The target is a type II toxin-antitoxin system HigB family toxin from a Poribacteria bacterium.

Target sequence: MRIDRENELAKFAERHPNTRASLNHWAQLMREGSFKSIIELREAFGRVAPVKVRPKRFNRDSITLTVFNISGNDARLIAVVHYAKQVVIIDQVLTHDEYDTGNWRK

Starting binder sequence: NLSEDQQSFLDYFPDESLELLGSYELIIVFLKAIKENDKDGFLSSIGGGFDKEKIAKYFDFFLEMFKELAGDNYKDLIDYFIDWFERNQ

This is the structural model for those sequences.
Amino acid sequence: MRIDRENELAKFAERHPNTRASLNHWAQLMREGSFKSIIELREAFGRVAPVKVRPKRFNRDSITLTVFNISGNDARLIAVVHYAKQVVIIDQVLTHDEYDTGNWRK
Amino acid sequence: NLSEDQQSFLDYFPDESLELLGSYELIIVFLKAIKENDKDGFLSSIGGGFDKEKIAKYFDFFLEMFKELAGDNYKDLIDYFIDWFERNQ
């Protein structure tokens, strides 16, 4: 699949170097793979969860984000996955503590 | 009270399960089958107009999600979802 906003991985890894190898592995698997559903993502990446949100910029419409656990609980990678187009757009990469605030849903 | 991740799954699950099964009544039967880990019983109870291979894969996916979100209490989380569908029909 094609990865948009991939530079967000490098930015997070500069702040959290212990996650760099796992984020690079995630990016390699994502580039090399063709995933057609969240079921296939879970087969390849393990702990992956769908999360439905209503972002302020999209009025009353909701979207489904996909959350990947990276290095166990060291990071959460939040993305929009377009299965038909085979594109993954990285929304943000968070620490476990940042994720648990819930601010990323707003 | 649900955790944020449990609530997010409840926000996701209705639209996904409705696309798969077509009715709240059938989703409730499906959730009861997941609670008892009775995939074959559920698949035998539905007609040939359903995509049984897809439903079987989603059965496993949803059971895994309930276990990931609630651990040993996953049957209580399933009961919460069943109650939600019963009240929102």
């Amino acid at each position: 699949m094609r990865i948009d906003r991939e530079n967000e991985l490098a930015k997070f890894a500069e702040r959290h170097p212990n996650t760099r190898a796992s984020l690079n592995h995630w990016a390699q698997l994502m580039r090399e793979g063709s995933f057609k559903s969240i079921i296939e993502l879970r087969e390849a990446f393990g702990r992956v969860a769908p999360v439905k949100v209503r972002p302020k910029r999209f009025n009353r419409d909701s979207i489904t984000l996909t959350v990947f656990n990276i290095s166990g609980n060291d990071a959460r990678l939040i993305a929009v996955v377009h299965y038909a187009k085979q594109v993954v757009i990285i929304d943000q990469v968070l620490t476990h503590d940042e994720y648990d605030t819930g601010n990323w849903r707003k | 009270n649900l955790s944020e991740d449990q609530q997010s799954f409840l926000d996701y699950f209705p639209d996904e399960s409705l696309e798969l099964l077509g009715s709240y009544e059938l989703i409730i039967v499906f959730l009861k089958a997941i609670k008892e880990n009775d995939k074959d019983g559920f698949l035998s109870s539905i007609g040939g107009g359903f995509d049984k291979e897809k439903i079987a894969k989603y059965f496993d996916f949803f059971l895994e999600m309930f276990k990931e979100l609630a651990g040993d209490n996953y049957k209580d989380l399933i009961d919460y979802f069943i109650d939600w569908f019963e009240r929102n029909q």

All structures and binding effects described here were predicted by computation rather than measured.

Step 1 changed the binder's glutamate 64 to aspartate, methionine 65 to lysine and glutamate 68 to leucine, and the modelled interaction got weaker. In the starting design, which served as the baseline, these helix 4 glutamates formed salt bridges with the target's Arg42, while Met65 rested against its Pro50. The variant could not be placed reliably on the target. Shortening one acid, removing another and adding a positive charge could each have contributed.

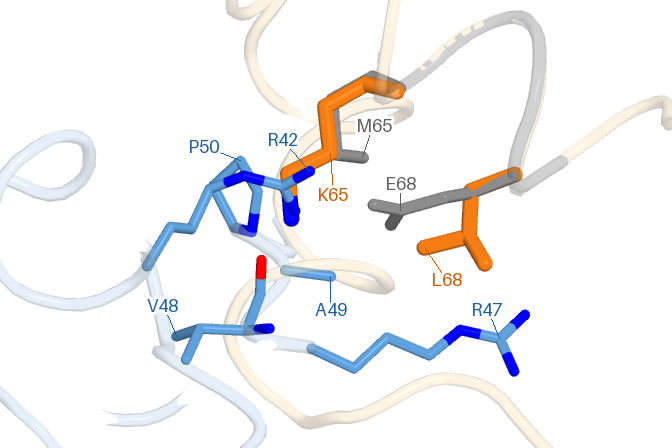
Methionine 65 to lysine and glutamate 68 to leucine, laid onto the earlier pose near target Arg42 and Pro50, with old side chains gray, new ones orange and target residues blue. Each close-up shows one of several predicted models, with close polar atoms joined by dashes; some don't hold up in repeat predictions, and the text doesn't count them.

Step 2 took serine 8 to aspartate and aspartate 15 to arginine, both in helix 1, and weakened the modelled interaction. Ser8 had touched the target's Val51 and hydrogen-bonded to its Arg105, and Asp15 had paired with its Lys52. No dependable pose emerged. Arginine may have been repelled by that lysine, although burying a charge at position 8 could also have been costly.

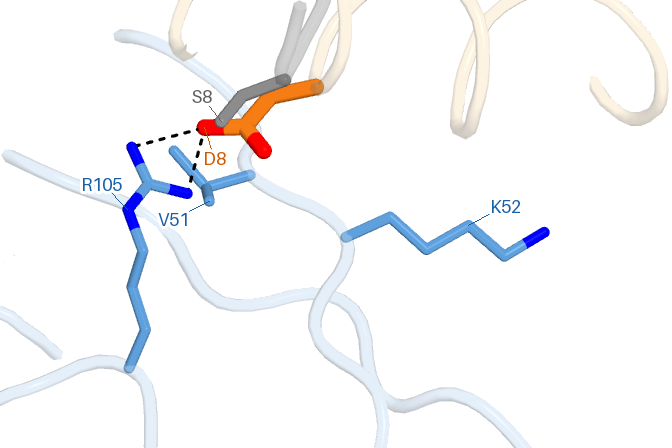
Serine 8 to aspartate, beside target Val51, Lys52 and Arg105.

In step 3, phenylalanine 61 to leucine made the modelled interaction weaker. From helix 4, the ring had packed against the target's Ile38, Ile39, Arg42 and Pro50. Leucine is also hydrophobic, but the binder's position became uncertain, suggesting that this patch needed the size or flat face of the ring.

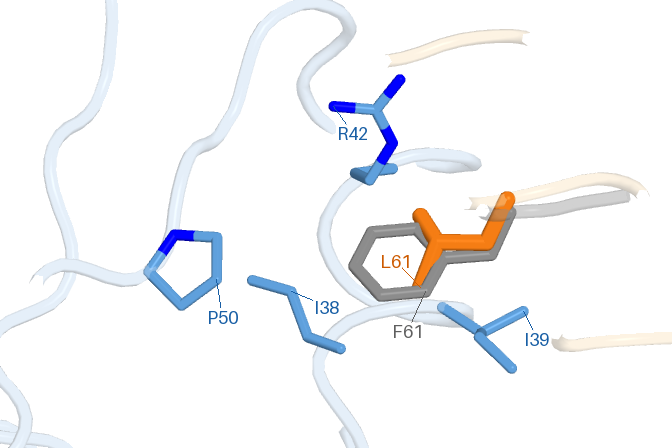
Phenylalanine 61 to leucine, among target Ile38, Ile39, Arg42 and Pro50.

Step 4 tried glutamate 68 to leucine alone, and the modelled interaction got weaker. Leucine cannot form the salt bridge that Glu68 had made with the target's Arg42, and no reliable pose was found. This mutation was therefore unfavorable even without its companions from step 1, probably because it removed a charge partner for the arginine.

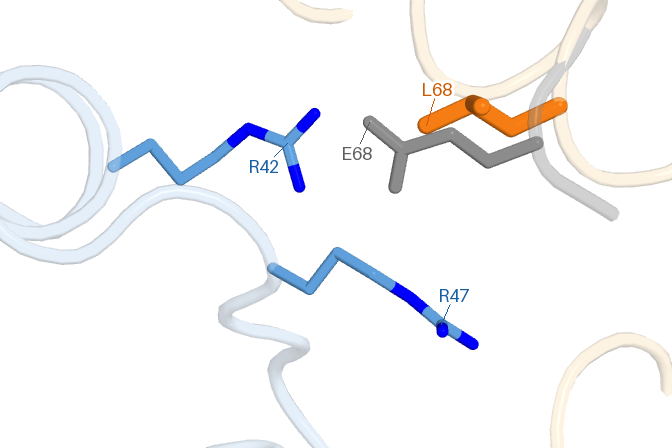
Glutamate 68 to leucine, near target Arg42 and Arg47.

With isoleucine replacing glutamate 4 in step 5, the modelled interaction got stronger. The glutamate, early in helix 1, had only grazed the target's Asp100, Gly102 and Arg105, whereas Ile4 made a backbone hydrogen bond with Arg105. The binder's Asp5 gave up its salt bridge to that arginine and settled against the target's Tyr99, while the binder's Asp11 took up pairing with Arg105. Its Met65 also reached the target's Ala49. Removing an acid near Asp100 may have let the helix sit more comfortably. Ile4 entered the baseline.

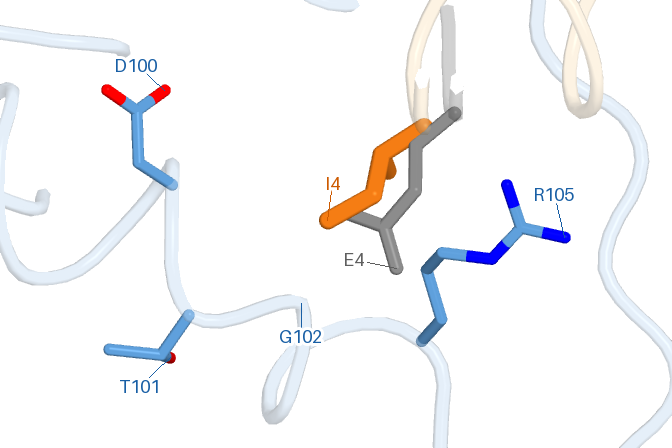
Glutamate 4 to isoleucine, beside target Asp100, Thr101, Gly102 and Arg105.

Step 6 combined asparagine 1 to serine with lysine 54 to threonine and strengthened the modelled interaction. Neither position, at the binder's N-terminus and in helix 4, held a steady target contact before or after. The binder's Tyr12 gained packing against the target's Val51, but any effect was presumably indirect and could not be credited to either mutation alone. Both were carried forward.

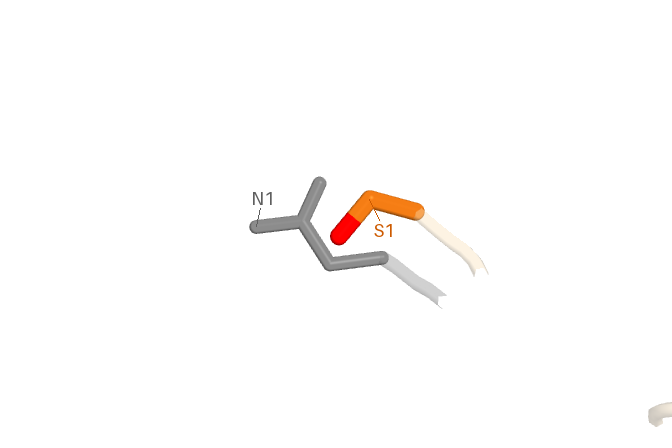
Asparagine 1 to serine, with no target residue close enough to draw.

Step 7 paired tyrosine 58 to phenylalanine with methionine 65 to glutamate, and the modelled interaction got much weaker. These helix 4 residues had covered nonpolar parts of the target, Tyr58 lying on Ile39 and Met65 on Ala49 and Pro50. The variant had no trustworthy pose. A carboxylate against alanine and proline was a plausible cause, though the lost tyrosine hydroxyl could not be excluded.

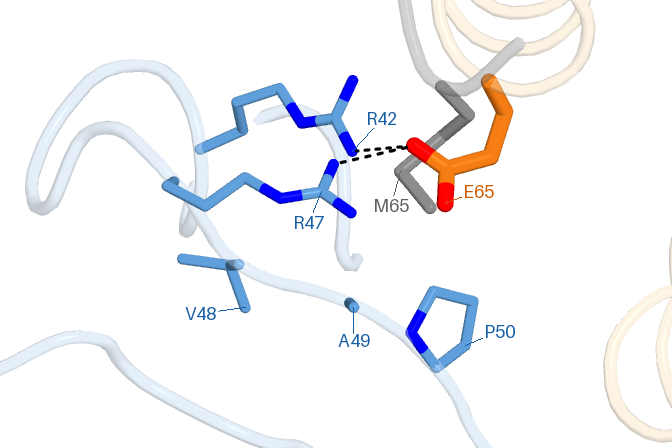
Methionine 65 to glutamate, near target Arg42, Ala49 and Pro50.

In step 8, serine 8 to tryptophan and methionine 65 to valine sharply weakened the modelled interaction. Ser8 had sat close to the target, touching Val51 and hydrogen-bonding to Arg105 and, backbone to backbone, to Lys52. Tryptophan may have been too bulky there, and valine too short to reach the target's Ala49 and Pro50. Without a reliable pose, these explanations remained tentative.

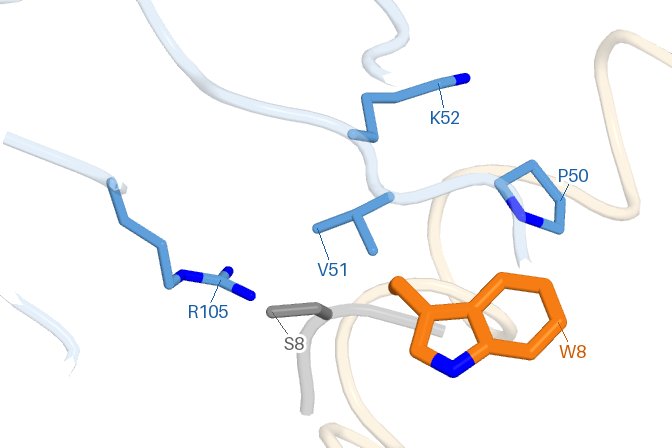
Serine 8 to tryptophan, beside target Pro50, Val51, Lys52 and Arg105.

Step 9 changed phenylalanine 9 to tryptophan, serine 17 to alanine and aspartate 72 to serine, leaving the modelled interaction much weaker. Phe9 in helix 1 had just brushed the target's Pro50, while Ser17 in the same helix and Asp72 in a loop had no lasting target contact. Such sparse contacts did not explain why the binder could no longer be placed with confidence.

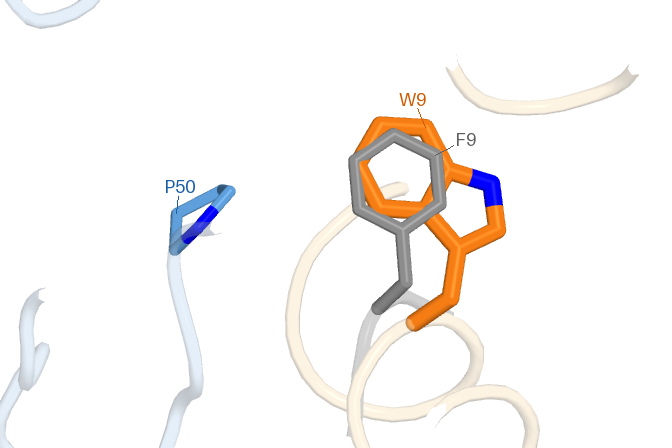
Phenylalanine 9 to tryptophan, near target Pro50.

Aspartate 5 to glutamate and phenylalanine 9 to leucine came together in step 10, and the modelled interaction got far weaker. Asp5 had packed against and hydrogen-bonded to the target's Tyr99, while Phe9 lay at the edge of its Pro50. No clear pose remained. The longer acid may have fitted poorly, or the smaller leucine may have supported helix 1 less well.

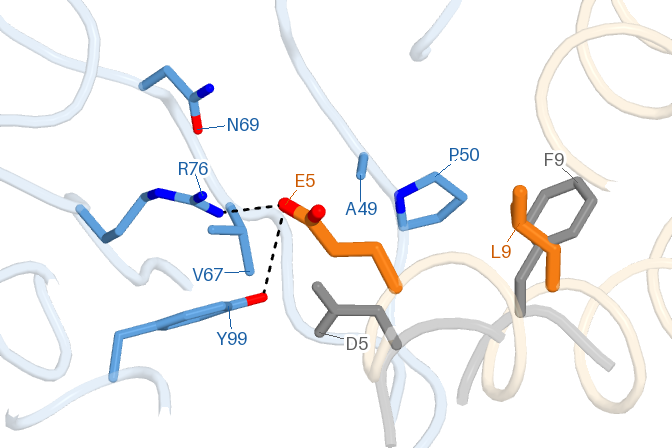
Aspartate 5 to glutamate and phenylalanine 9 to leucine, with target residues including Pro50, Arg76 and Tyr99.

Step 11, isoleucine 55 to valine, greatly weakened the modelled interaction. Ile55 had no steady contact with the target, yet removing a single carbon left the pose unresolved. Interface contacts did not account for this, though the residue may have helped brace helix 4 within the binder.

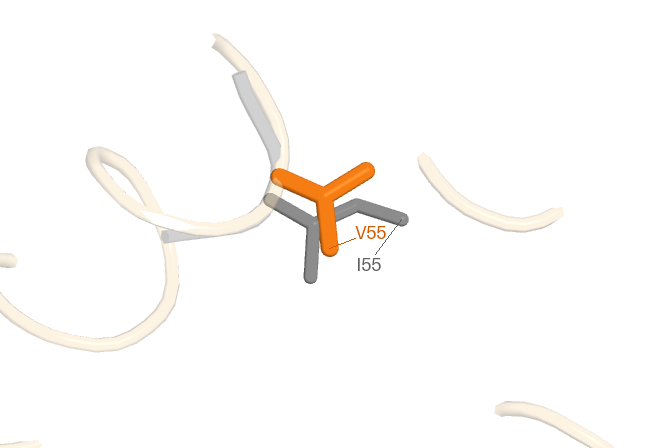
Isoleucine 55 to valine, with no target residue within drawing range.

After aspartate 5 to serine in step 12, the modelled interaction was much weaker. Serine can hydrogen-bond, but it lacks the charge and reach of the aspartate that had met the target's Tyr99, and no convincing pose formed. Together with step 10, this suggested that both length and charge might matter here, although only serine was tested alone.

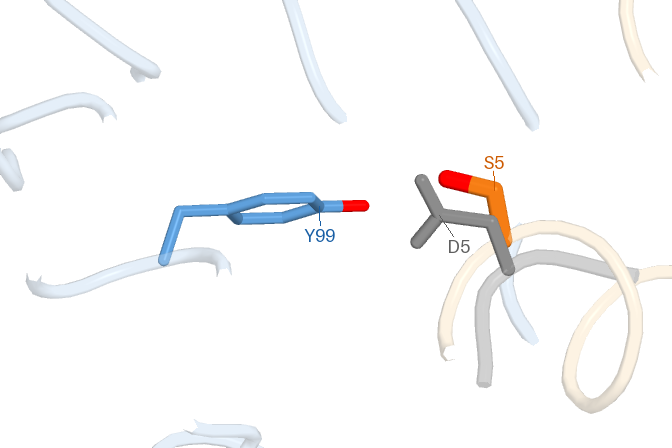
Aspartate 5 to serine, beside target Tyr99.

Step 13 isolated aspartate 72 to serine, and the modelled interaction stayed about the same. This loop position remained clear of the target, although the binder's Asp5 lost its packing on the target's Tyr99. The mutation alone thus did not reproduce the decline of step 9. The baseline kept Asp72.

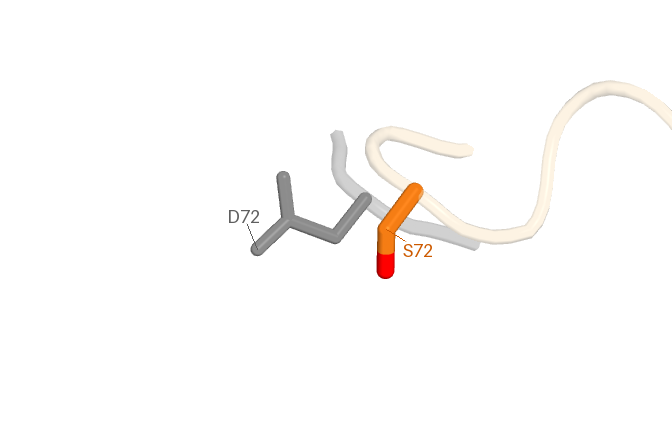
Aspartate 72 to serine, with no target residue near enough to show.

Step 14 changed proline 14 to lysine and serine 17 to alanine in helix 1, and glutamate 25 to lysine in helix 2, and the modelled interaction got stronger. None of these positions steadily touched the target in either design. The binder's Asp5 even lost its hold on the target's Tyr99, and its Ser8 stopped packing on Val51, so contacts did not explain the gain. Proline disrupts helices and alanine favors them, which may have steadied helix 1, but the individual contributions were unknown. All three mutations joined the baseline.

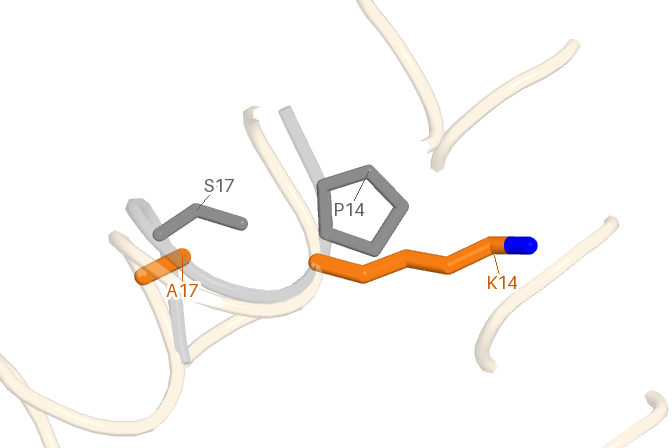
Proline 14 to lysine and serine 17 to alanine, with no target residue close enough to draw.

Methionine 65 to lysine, tried alone in step 15, weakened the modelled interaction. Methionine had packed on the target's Pro50, whereas lysine only skimmed its Ala49. The binder's Lys57 gained a salt bridge to the target's Glu43 and its Tyr58 reached Ile38, but its Glu68 lost the pairing with Arg42. The new contacts apparently did not compensate. Like the earlier variants at position 65, this was consistent with a preference for a long, uncharged side chain.

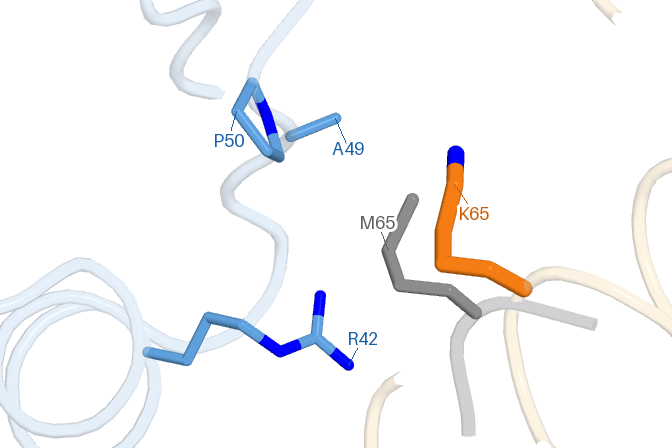
Methionine 65 to lysine, near target Arg42, Ala49 and Pro50.

Step 16 took lysine 57 to phenylalanine and tyrosine 58 to valine, and the modelled interaction became far weaker. Tyr58 had lain against the target's Ile39, which Lys57 touched only lightly. The variant could not be positioned reliably. Valine offers less surface and favors helices poorly, and a ring at the neighboring position may have been no substitute, though either mutation could have been responsible.

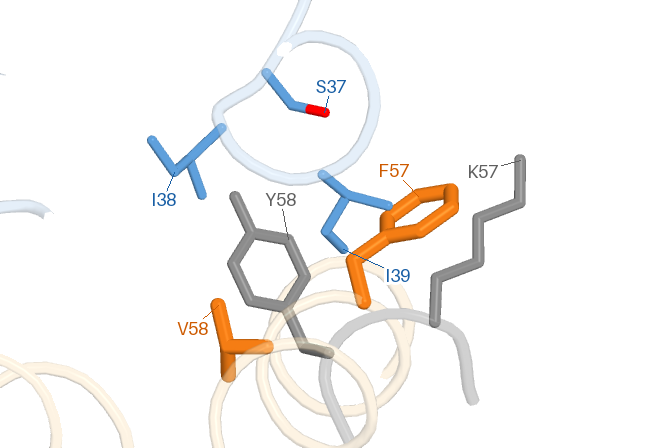
Lysine 57 to phenylalanine and tyrosine 58 to valine, near target Ser37, Ile38 and Ile39.

In step 17, lysine 57 to isoleucine with phenylalanine 61 to valine made the modelled interaction much weaker. Lys57 had been peripheral, but Phe61 had filled the space among the target's Ile38, Ile39, Arg42 and Pro50, and no well-defined pose survived. The result echoed step 3 in suggesting that smaller aliphatic residues could not replace the ring, although Ile57 may have added to the loss.

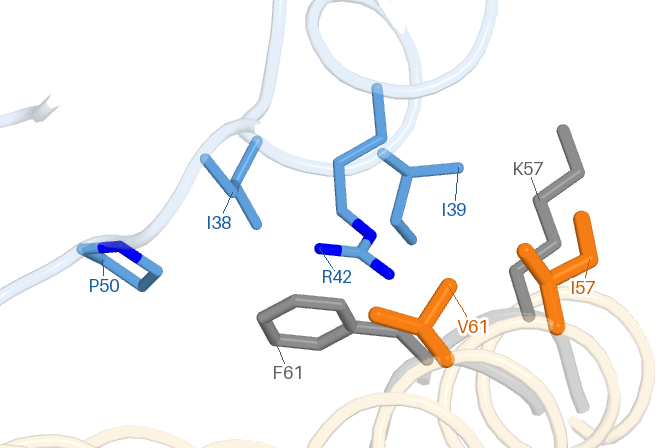
Lysine 57 to isoleucine and phenylalanine 61 to valine, beside target Ile38, Ile39, Arg42 and Pro50.

Step 18 combined phenylalanine 9 to tryptophan with phenylalanine 50 to histidine, and the modelled interaction got stronger. In this baseline Phe9 had no steady target contact, and the larger Trp9 just reached the target's Pro50. The binder's position 50, in a loop, stayed away from the target. So light a touch hardly explained the gain, and neither mutation could take sole credit. Both were kept. All the mutations from step 9 had now been tolerated in other settings, so that decline seemed to depend on their combination or background.

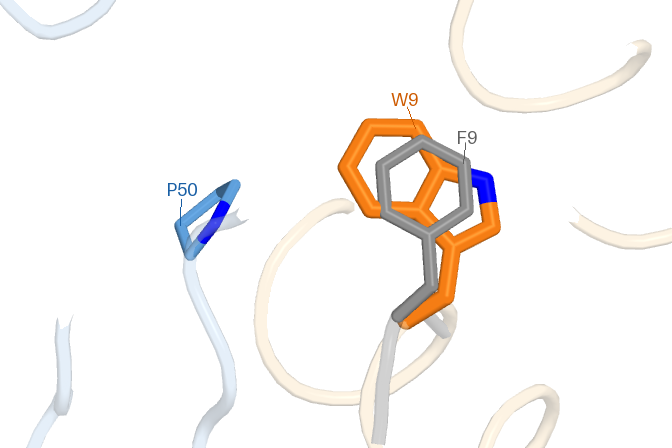
Phenylalanine 9 to tryptophan, next to target Pro50.

Step 19 changed isoleucine 4 to tyrosine, and the modelled interaction got weaker. Ile4 had by then come to pack against the target's Arg105, and Tyr4 did likewise, so the contacts offered no clear explanation. A compact nonpolar side chain may have fitted better than either this ring or the original glutamate. Ile4 stayed.

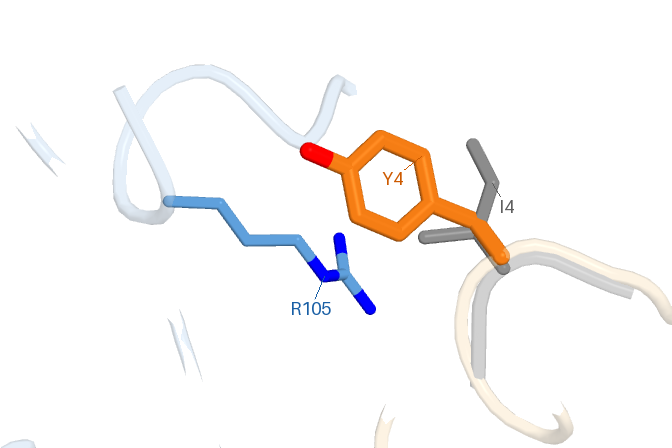
Isoleucine 4 to tyrosine, beside target Arg105.

The best design overall was the baseline from step 18, which carried the mutations of steps 5, 6, 14 and 18. Its modelled interaction was far stronger than that of the starting design, and its interface was predicted with confidence.

Final binder sequence: SLSIDQQSWLDYFKDEALELLGSYKLIIVFLKAIKENDKDGFLSSIGGGHDKETIAKYFDFFLEMFKELAGDNYKDLIDYFIDWFERNQ

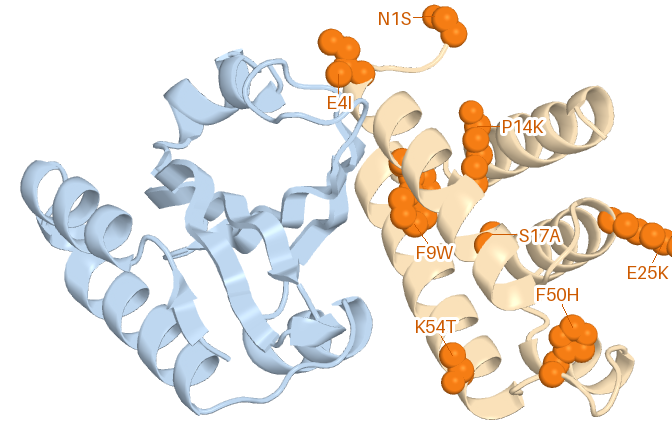
The whole final complex, with the target pale blue, the binder pale orange and side chains that differ from the start shown as orange spheres.

For this target, the predictions favored a nonpolar center flanked by acidic side chains. On the binder's helix 4, that meant an aromatic ring at position 61 against the target's Ile38, Ile39, Arg42 and Pro50, with methionine at 65 on Pro50. The binder's Tyr58 and Lys57 covered the target's Ile39, and its Glu64 and Glu68 paired with Arg42.

On helix 1, the favored design presented Ile4 and Asp5 to the target's Arg105, the former packing against it and the latter again forming a salt bridge. The binder's small, polar Ser8 hydrogen-bonded to that arginine and to the target's Lys52 backbone. Its Tyr12 lay on the target's Pro50 and Thr64, its Asp11 packed on Lys52 and paired with Arg54, and its Asp15 paired with Lys52.

The clearest things to avoid, according to predictions for single mutations, were shrinking the binder's Phe61 or Ile55, removing the acid at 5 or 68, and placing lysine at 65 or tyrosine at 4. Bulk or charge at 8, arginine at 15 and replacements at 57, 58 or 64 fared poorly too, but only in combinations. Most retained mutations lay outside the interface, so the predictions favored preserving these contacts while refining the binder around them.